# Tuning an antibody against a DUF2188 domain

The target is a DUF2188 domain-containing protein from Actinomycetes, or possibly one domain of it. Its binding site spans strands, loops and a helix, mixing hydrophobic patches with charged side chains.

Target: MSTDAYTWSYLDADGRPTTSDALPALTFPSQGEAEAWFAEEWEEVRAAGVDAVALLRGEDVVYGPMSLQAMGE

Starting antibody variable domains: VH: EVQLVESGGSVVQPGRALRLSCAASGIALSSSNSYWVRQAPGKGLEWLGYINSDGDGTYYADSVKGRFTISRDNSKNTLYLQMNSLRIEDTAVYYCAKFVGYSITYPSYMAVWGQGTTVTVSS VL: QSVLTQPRSVSGSPGQSVTISCTGTSSDKRIAFGISWYQQHPGKAPKFMIYDVSRRPSGVPDRFSGSKSGNTASLIISGLQAEDEADYYCSSESLGRVSVFGGGTQLTVL

A model of the two together, with the target as the first chain:
């Protein structure tokens, strides 16, 4: 039985996983819940120094890296 | 090796229905989002929509919303595009696509596309 | 809804550099991220060339690069070669959800 949870991986400007204590290590039971959380929190994540994120399901990359810079800014 | 192979394209009359299939190998379709794209003759690429990793979230472009349905059968590792109420302007090559990550430690991301299957809608 | 504008065509000579632009409109400041670039030769499926503005997938030569300034992303092809003659499309993504392709740019190598 798969129990893989969804998590956000946070990347710094060098493309490496960040280790900041200010960033929550949350798990989500679904993709929709992970995305709903991120839609509300992405500005705080960017303010914490995160340059890009990836959505993971267990060890699988669902998508990303996805830059937190808006196109058009 | 990850491969996607589309099938089911044919010549059909307007108003009819058609189901396209995309058989995946080398990766589970549930590992990430899966997409349908089309390209009309001589025209650019058009995203049609996707089904998310869970299989319970879908998105459709306005041009096909209400007429097309994306679904997935995990046991067959196959993605489907159900096309209803086909119109002449739906004539196109239809591709399935999937984005594949290799590692979160060394982010590497690639897209895998099928070869396409041709749908022609004509009277 | 986002619109991505590309020039219809660009041209360059072998060995030159060319730039293909992709200009978008800001429509959702909360989740408007990422630009990908695709290369398409006639009769072939698109090939993924650049993602997330400037990242290169494995196997794509480093003469292909990407950048962004303000509302415009750019695909830069240096050391232009005959086989680079193709159509090029930009595409936007938000939360891994693609939304639109640009209209495409035909690159001619003279």
């Amino acid at each position: 039985m798969s129990t893989d949870a969804y998590t956000w991986s946070y990347l710094d400007a060098d493309g490496r996983p960040t280790t900041s204590d200010a960033l929550p290590a949350l798990t989500f039971p679904s993709q929709g819940e992970a995305e709903a959380w991120f839609a509300e929190e992405w500005e705080e994540v960017r303010a914490a120094g995160v340059d890009a994120v990836a959505l993971l399901r267990g060890e699988d990359v669902v998508y990303g890296p996805m830059s937190l810079q808006a196109m058009g800014e | 090796e990850v491969q996607l192979v589309e099938s089911g394209g044919s010549v059909v009359q307007p108003g009819r229905a058609l189901r396209l299939s995309c058989a995946a190998s080398g990766i589970a379709l549930s590992s990430s989002n899966s997409y349908w794209v089309r390209q009309a003759p001589g025209k650019g690429l058009e995203w049609l929509g996707y089904i998310n990793s869970d299989g319970d979230g879908t998105y459709y472009a306005d041009s096909v919303k209400g007429r097309f349905t994306i679904s997935r059968d995990n046991s067959k590792n196959t993605l489907y595009l159900q096309m209803n109420s086909l119109r002449i302007e739906d004539t196109a090559v239809y591709y399935c696509a999937k984005f594949v990550g290799y590692s979160i430690t060394y982010p590497s991301y690639m897209a895998v596309w099928g070869q396409g299957t041709t749908v022609t809608v004509s009277s | 809804q986002s619109v991505l504008t590309q020039p219809r065509s660009v041209s360059g000579s072998p060995g030159q550099s060319v730039t293909i632009s992709c200009t978008g409109t800001s429509s959702d400041k909360r989740i408007a991220f990422g630009i990908s670039w695709y290369q398409q030769h006639p009769g072939k499926a698109p090939k993924f060339m650049i993602y997330d503005v400037s990242r290169r997938p494995s196997g794509v030569p480093d003469r292909f690069s990407g950048s962004k300034s303000g509302n415009t992303a750019s695909l830069i092809i240096s050391g232009l070669q005959a086989e680079d003659e193709a159509d090029y499309y930009c595409s936007s993504e938000s939360l891994g959800r693609v939304s639109v392709f640009g209209g495409g740019t035909q690159l001619t190598v003279l």

No binding was measured: every structure and outcome here is a computed prediction. Residues are numbered sequentially along each chain, rather than by an antibody convention. Each mutant is compared with the parent, the best design so far.

## Light-chain K29T + A32G + D52E

What happens when these light-chain side chains change length? K29 grazes target E73, A32 grazes A70 and M71, and D52 lies against M66 and S67, hydrogen-bonding to the latter's backbone.

Predicted affinity is lower, and the mutant has no reliable placement. Glutamate may overreach the backbone that aspartate meets, though any of the substitutions could be responsible.

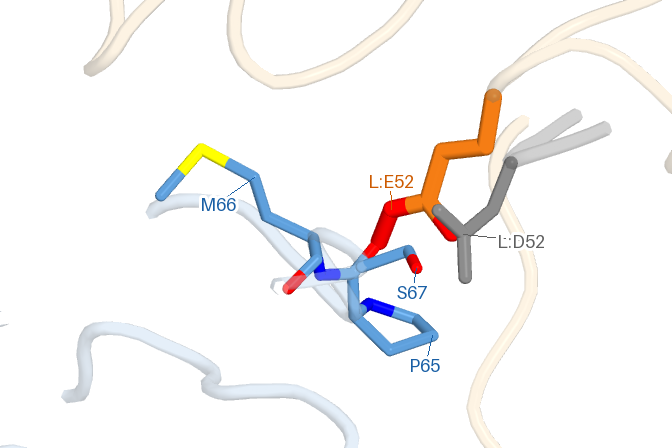
Light-chain D52E near target P65, M66 and S67, with the old side chain gray, the new one orange and the target blue. These views use one predicted model apiece and draw its polar contacts as dashes; some don't hold up in repeat predictions, and the text doesn't count them.

## Heavy-chain N33R + light-chain R55Y

Heavy-chain N33 hydrogen-bonds to target Q31, while light-chain R55 rests on P65. Is there room for arginine and tyrosine?

The pair is expected to hurt, and the docking becomes uncertain. Arginine may be too long to reproduce asparagine's close polar contact.

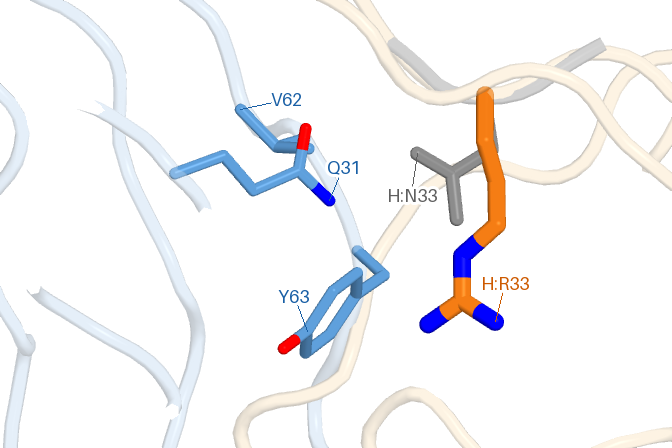
Heavy-chain N33R, overlaid on the parent's pose, near target Q31, V62 and Y63.

## Heavy-chain N52D + light-chain A32Y

Heavy-chain N52 sits against target Q31, and light-chain A32 only brushes A70 and M71. What do an acid and an aromatic ring offer?

Together they are predicted to strengthen binding, and the mutant becomes the parent. Their own contacts hardly change. However, heavy-chain S53 gains a hydrogen bond to target Q31 while losing its packing on Y6, and light-chain K68 forms a salt bridge with target E73. The benefit may be indirect.

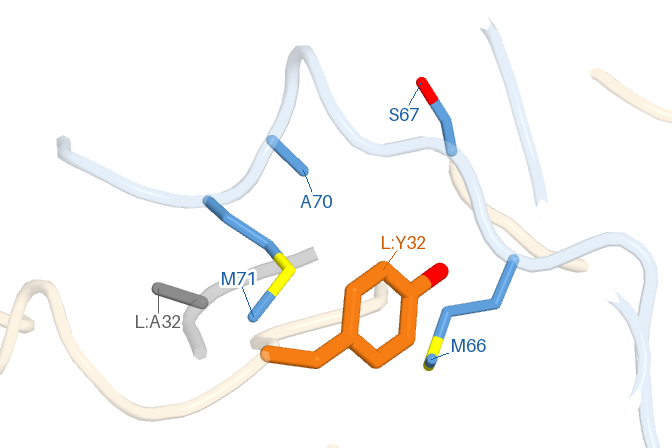
Light-chain A32Y beside target M66, S67, A70 and M71.

## Heavy-chain S30V + N33Q + F99Y

How does the heavy chain take these modest enlargements? The backbone of S30 hydrogen-bonds to target R57, N33 bonds to Q31, and F99 skims V62.

The combination is expected to reduce affinity, and no dependable complex emerges. Even glutamine's extra carbon might misalign the bond to Q31, but its effect is not isolated.

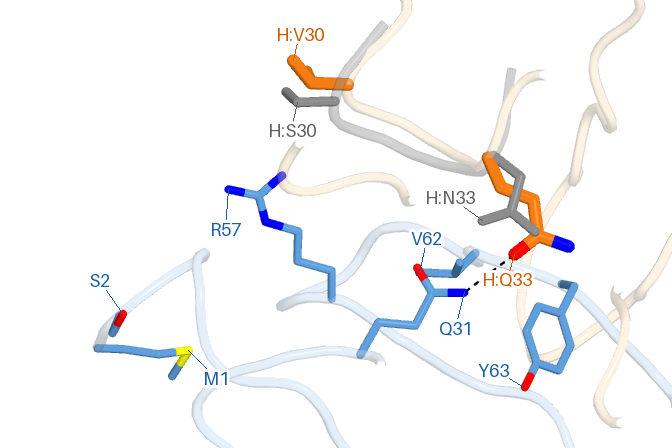
Heavy-chain N33Q and S30V near target Q31, R57, V62 and Y63.

## Heavy-chain Y102R + light-chain R55K

Heavy-chain Y102 has no lasting target contact, and light-chain R55 leans on target P65. Does extra positive charge matter?

Predicted affinity is essentially unchanged, so the parent stays. The antibody shifts, with R102 forming salt bridges to target E59 and D60, and K55 bonding to the backbone of A13. Losing the light-chain K68 salt bridge and heavy-chain Y109's packing on target Y63 may cancel those gains.

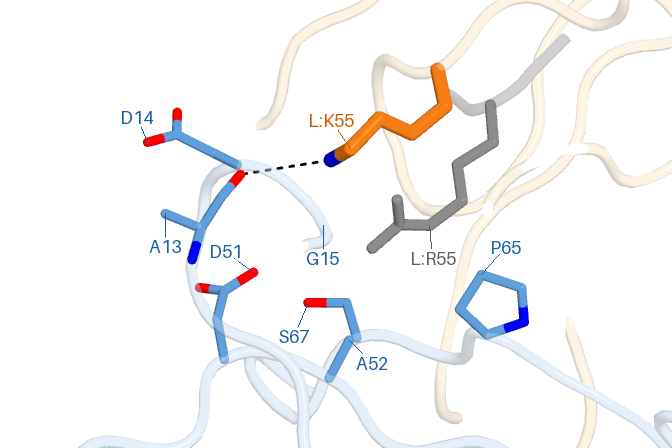
Light-chain R55K near target A13, D14, G15 and P65.

## Heavy-chain G101V + light-chain I35T + V98P

Heavy-chain G101 just reaches target V61, while light-chain I35 and V98 make no consistent contact. What comes of changing such peripheral residues?

This set is expected to enhance affinity and is carried forward. V101 packs against target V61, heavy-chain I104 gains L11 and A54, and heavy-chain Y109 bonds to the backbone of G64, although the light chain lets go of P65. Added hydrophobic contact is a plausible cause. T35 and P98 remain off the interface but could influence loop shape.

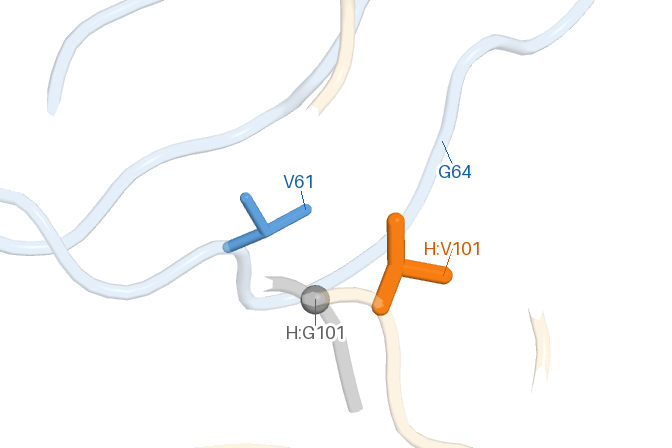
Heavy-chain G101V beside target V61 and G64.

## Heavy-chain D52S + V101I + Y102F

In the heavy chain, D52 lies against target Q31, V101 rests on V61, and Y102 brushes that same valine. How do less polar replacements fare?

Predicted affinity is much lower, with no trustworthy pose to inspect. Serine may give up useful contact at Q31, or isoleucine may crowd V61.

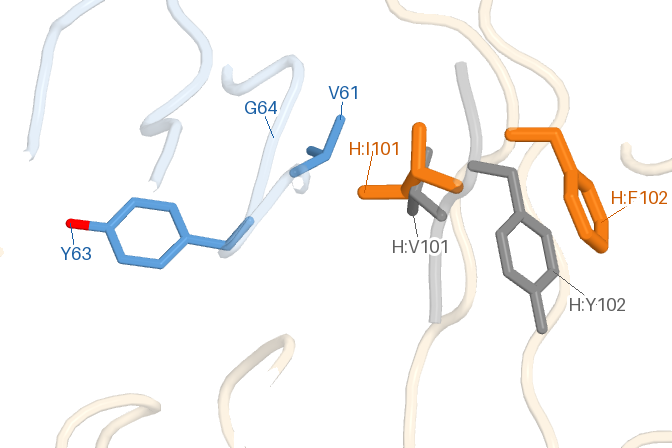
Heavy-chain V101I and Y102F near target V61, Y63 and G64.

## Heavy-chain D54I + Y109S + light-chain Y32I

Heavy-chain D54 hydrogen-bonds to target Y6 and the Q31 backbone, heavy-chain Y109 packs and bonds at G64, and light-chain Y32 now rests on M71. Can isoleucine and serine stand in?

These substitutions are predicted to weaken binding sharply, leaving the pose unresolved. Isoleucine's side chain cannot hydrogen-bond, which may matter at heavy-chain 54, though the mutant also sheds both tyrosine rings.

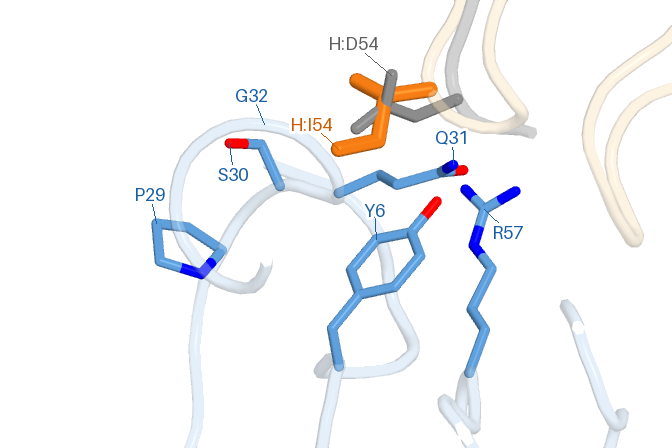
Heavy-chain D54I, overlaid on the parent's pose, near target Y6, Q31 and R57.

## Heavy-chain P107L + Y109R + light-chain S94W

What if the third loop of each chain is remodelled? Heavy-chain P107 sits on target P65 and Y109 engages G64, while light-chain S94 has no persistent partner.

Predicted affinity is higher, making this the new parent. The pose shifts, and W94 settles against target W42 and M66. L107 keeps P65, R109 merely skims G64, and heavy-chain I104 loses its packing. Tryptophan covering a hydrophobic patch probably helps offset those losses.

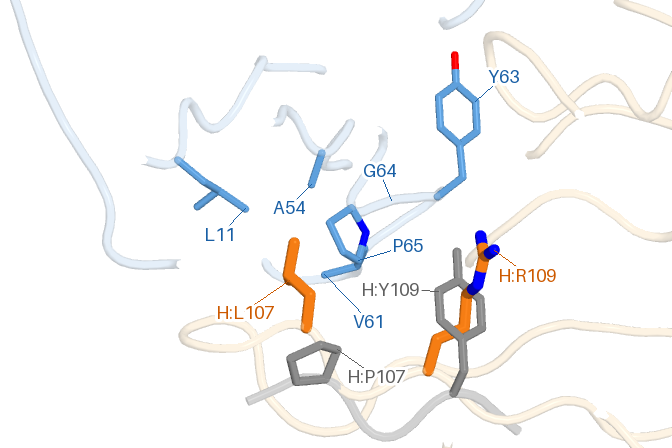
Heavy-chain P107L and Y109R near target V61, Y63, G64 and P65.

## Heavy-chain S31V + D52E + light-chain R55S

Heavy-chain S31 touches target D60, heavy-chain D52 touches Q31, and light-chain R55 is back on P65. Where do valine, glutamate and serine leave things?

They are expected to hurt considerably. V31 and E52 keep the same partners, but the longer acid also approaches target E35, and S55 loses contact. Charge repulsion and lost packing could both contribute.

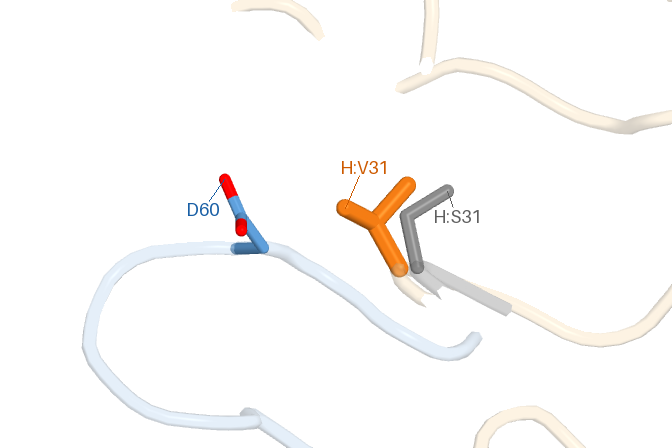
Heavy-chain S31V beside target D60.

## Heavy-chain S53D + V101M + L107F

On the heavy chain, S53 hydrogen-bonds to target Y6, Q31 and R57 and touches V62, while V101 rests on V61 and L107 on P65. What does more bulk do?

The mutant is predicted to weaken binding substantially. Yet D53 forms a salt bridge with target R57, M101 extends to V62 and Y63, and F107 reaches D14 and G15. Meanwhile, heavy-chain D54 loses its hydrogen bonds to target Y6 and Q31, suggesting that the new contacts come at the cost of a precise polar fit.

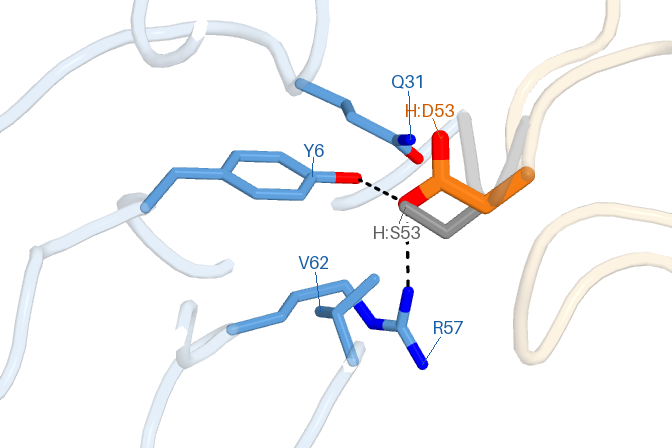
Heavy-chain S53D among target Y6, Q31, R57 and V62.

## Heavy-chain D54E + light-chain Y32F + F33P

Heavy-chain D54 bonds to target Y6 and Q31, light-chain Y32 lies on M71, and light-chain F33 covers W42, L68 and A70. How tolerant are these positions?

Predicted affinity is far lower. E54 touches target Y6 and S30 without the hydrogen bonds, while F32 and P33 make only glancing contacts. The likely cost is shared between polar geometry and aromatic packing.

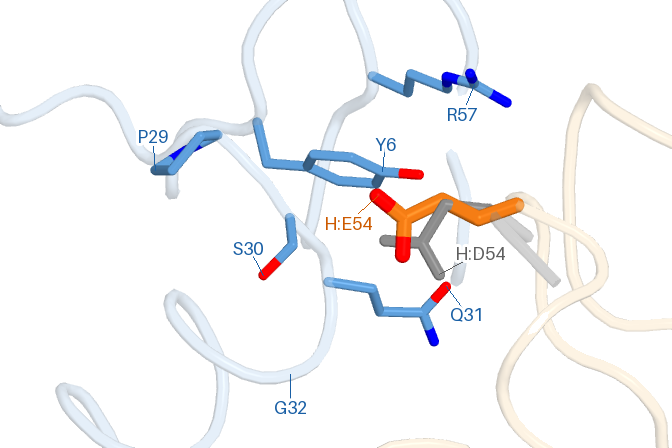
Heavy-chain D54E near target Y6, S30, Q31 and R57.

## Heavy-chain N33L + S53W

Heavy-chain N33 and S53 both hydrogen-bond to target Q31, and S53 also engages Y6, R57 and V62. Can hydrophobic side chains take over?

The swap is expected to reduce affinity greatly, and no convincing pose is found. Leucine cannot supply asparagine's hydrogen bond, and tryptophan is probably too large for serine's place.

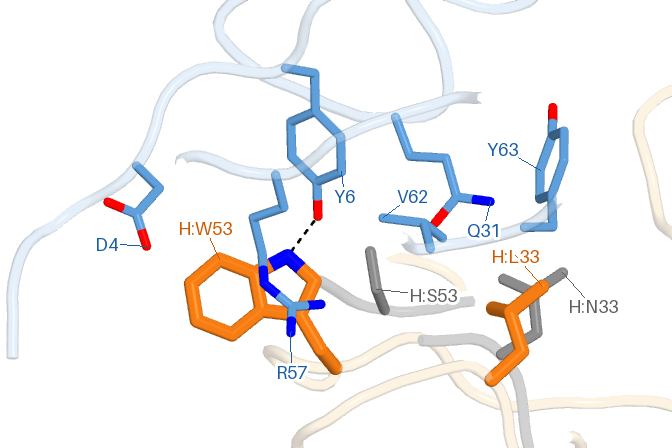
Heavy-chain N33L and S53W, overlaid on the parent's pose, near target Y6, Q31 and R57.

## Heavy-chain S31W + L107V + light-chain Y32M

What follows from redistributing bulk? Heavy-chain S31 meets target D60, heavy-chain L107 meets P65, and light-chain Y32 meets M71.

Predicted affinity is lower. W31 keeps D60 and adds a bond to the backbone of target V61, and V107 retains P65. But M32 only brushes the target, and heavy-chain D54 loses its backbone bond to target Y6. These losses may outweigh the gain.

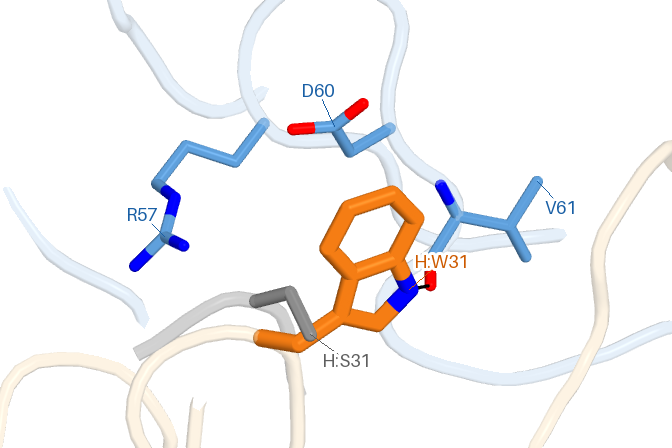
Heavy-chain S31W near target R57, D60 and V61.

## Heavy-chain S31E + S32G + light-chain T35L

Heavy-chain S31 and S32 lie against target D60 and V62 respectively, while light-chain T35 grazes M71. How do glutamate, glycine and leucine compare?

The trio is expected to help and is kept, even though E31 puts negative charge near D60 and G32 hardly reaches V62. L35 packs on target M71, and light-chain Y32 adds a backbone bond there. Heavy-chain S30 and S53 release target R57, which now forms a salt bridge with heavy-chain D54. That rearrangement and the firmer hold on M71 may outweigh the repulsion.

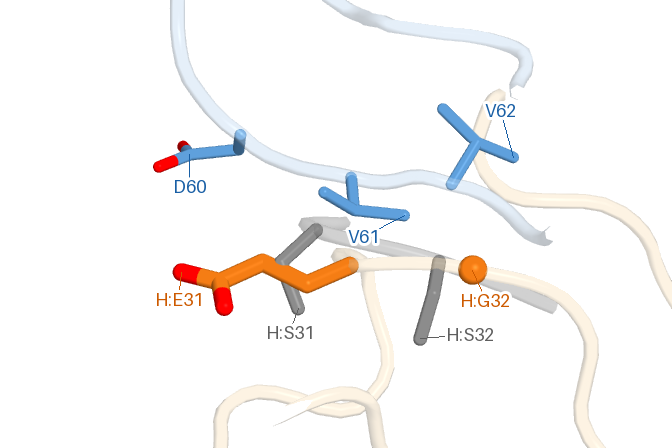
Heavy-chain S31E and S32G near target D60, V61 and V62.

## What this target wants

This last mutant is the best overall, with a confidently modelled interface and much higher predicted affinity than the starting antibody.

Final sequences: VH: EVQLVESGGSVVQPGRALRLSCAASGIALSEGNSYWVRQAPGKGLEWLGYIDSDGDGTYYADSVKGRFTISRDNSKNTLYLQMNSLRIEDTAVYYCAKFVVYSITYLSRMAVWGQGTTVTVSS VL: QSVLTQPRSVSGSPGQSVTISCTGTSSDKRIYFGLSWYQQHPGKAPKFMIYDVSRRPSGVPDRFSGSKSGNTASLIISGLQAEDEADYYCSSEWLGRPSVFGGGTQLTVL

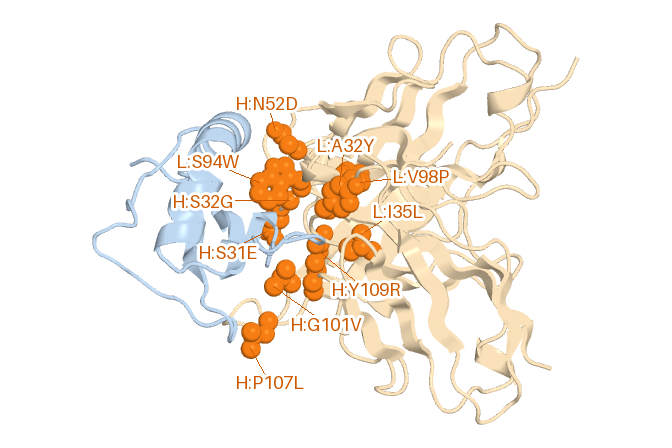
The final complex, with the target pale blue, the antibody pale orange and side chains that differ from the start as orange spheres.

Because substitutions always come in groups, preferences at single positions remain inferences.

Around target Y6, Q31 and R57, the predictions favor short polar side chains: heavy-chain N33, D52, S53 and D54. Nearby, heavy-chain V101 offers compact packing on target V61, and leucine fares best at heavy-chain 107, ending up against G15.

On the light chain, they favor aromatic and aliphatic residues. F33, W94 and L95 together cover the hydrophobic patch around target F38, W42, M66 and L68, while Y32 and L35 hold M71. Light-chain D52 stays against target S67.

The predictions argue against lengthening the heavy chain's polar cluster or making it hydrophobic, enlarging heavy-chain V101, and stripping the rings from light-chain 32 and 33. Extra salt bridges or packing look unpromising when they displace the hydrogen bonds around target Y6 and Q31.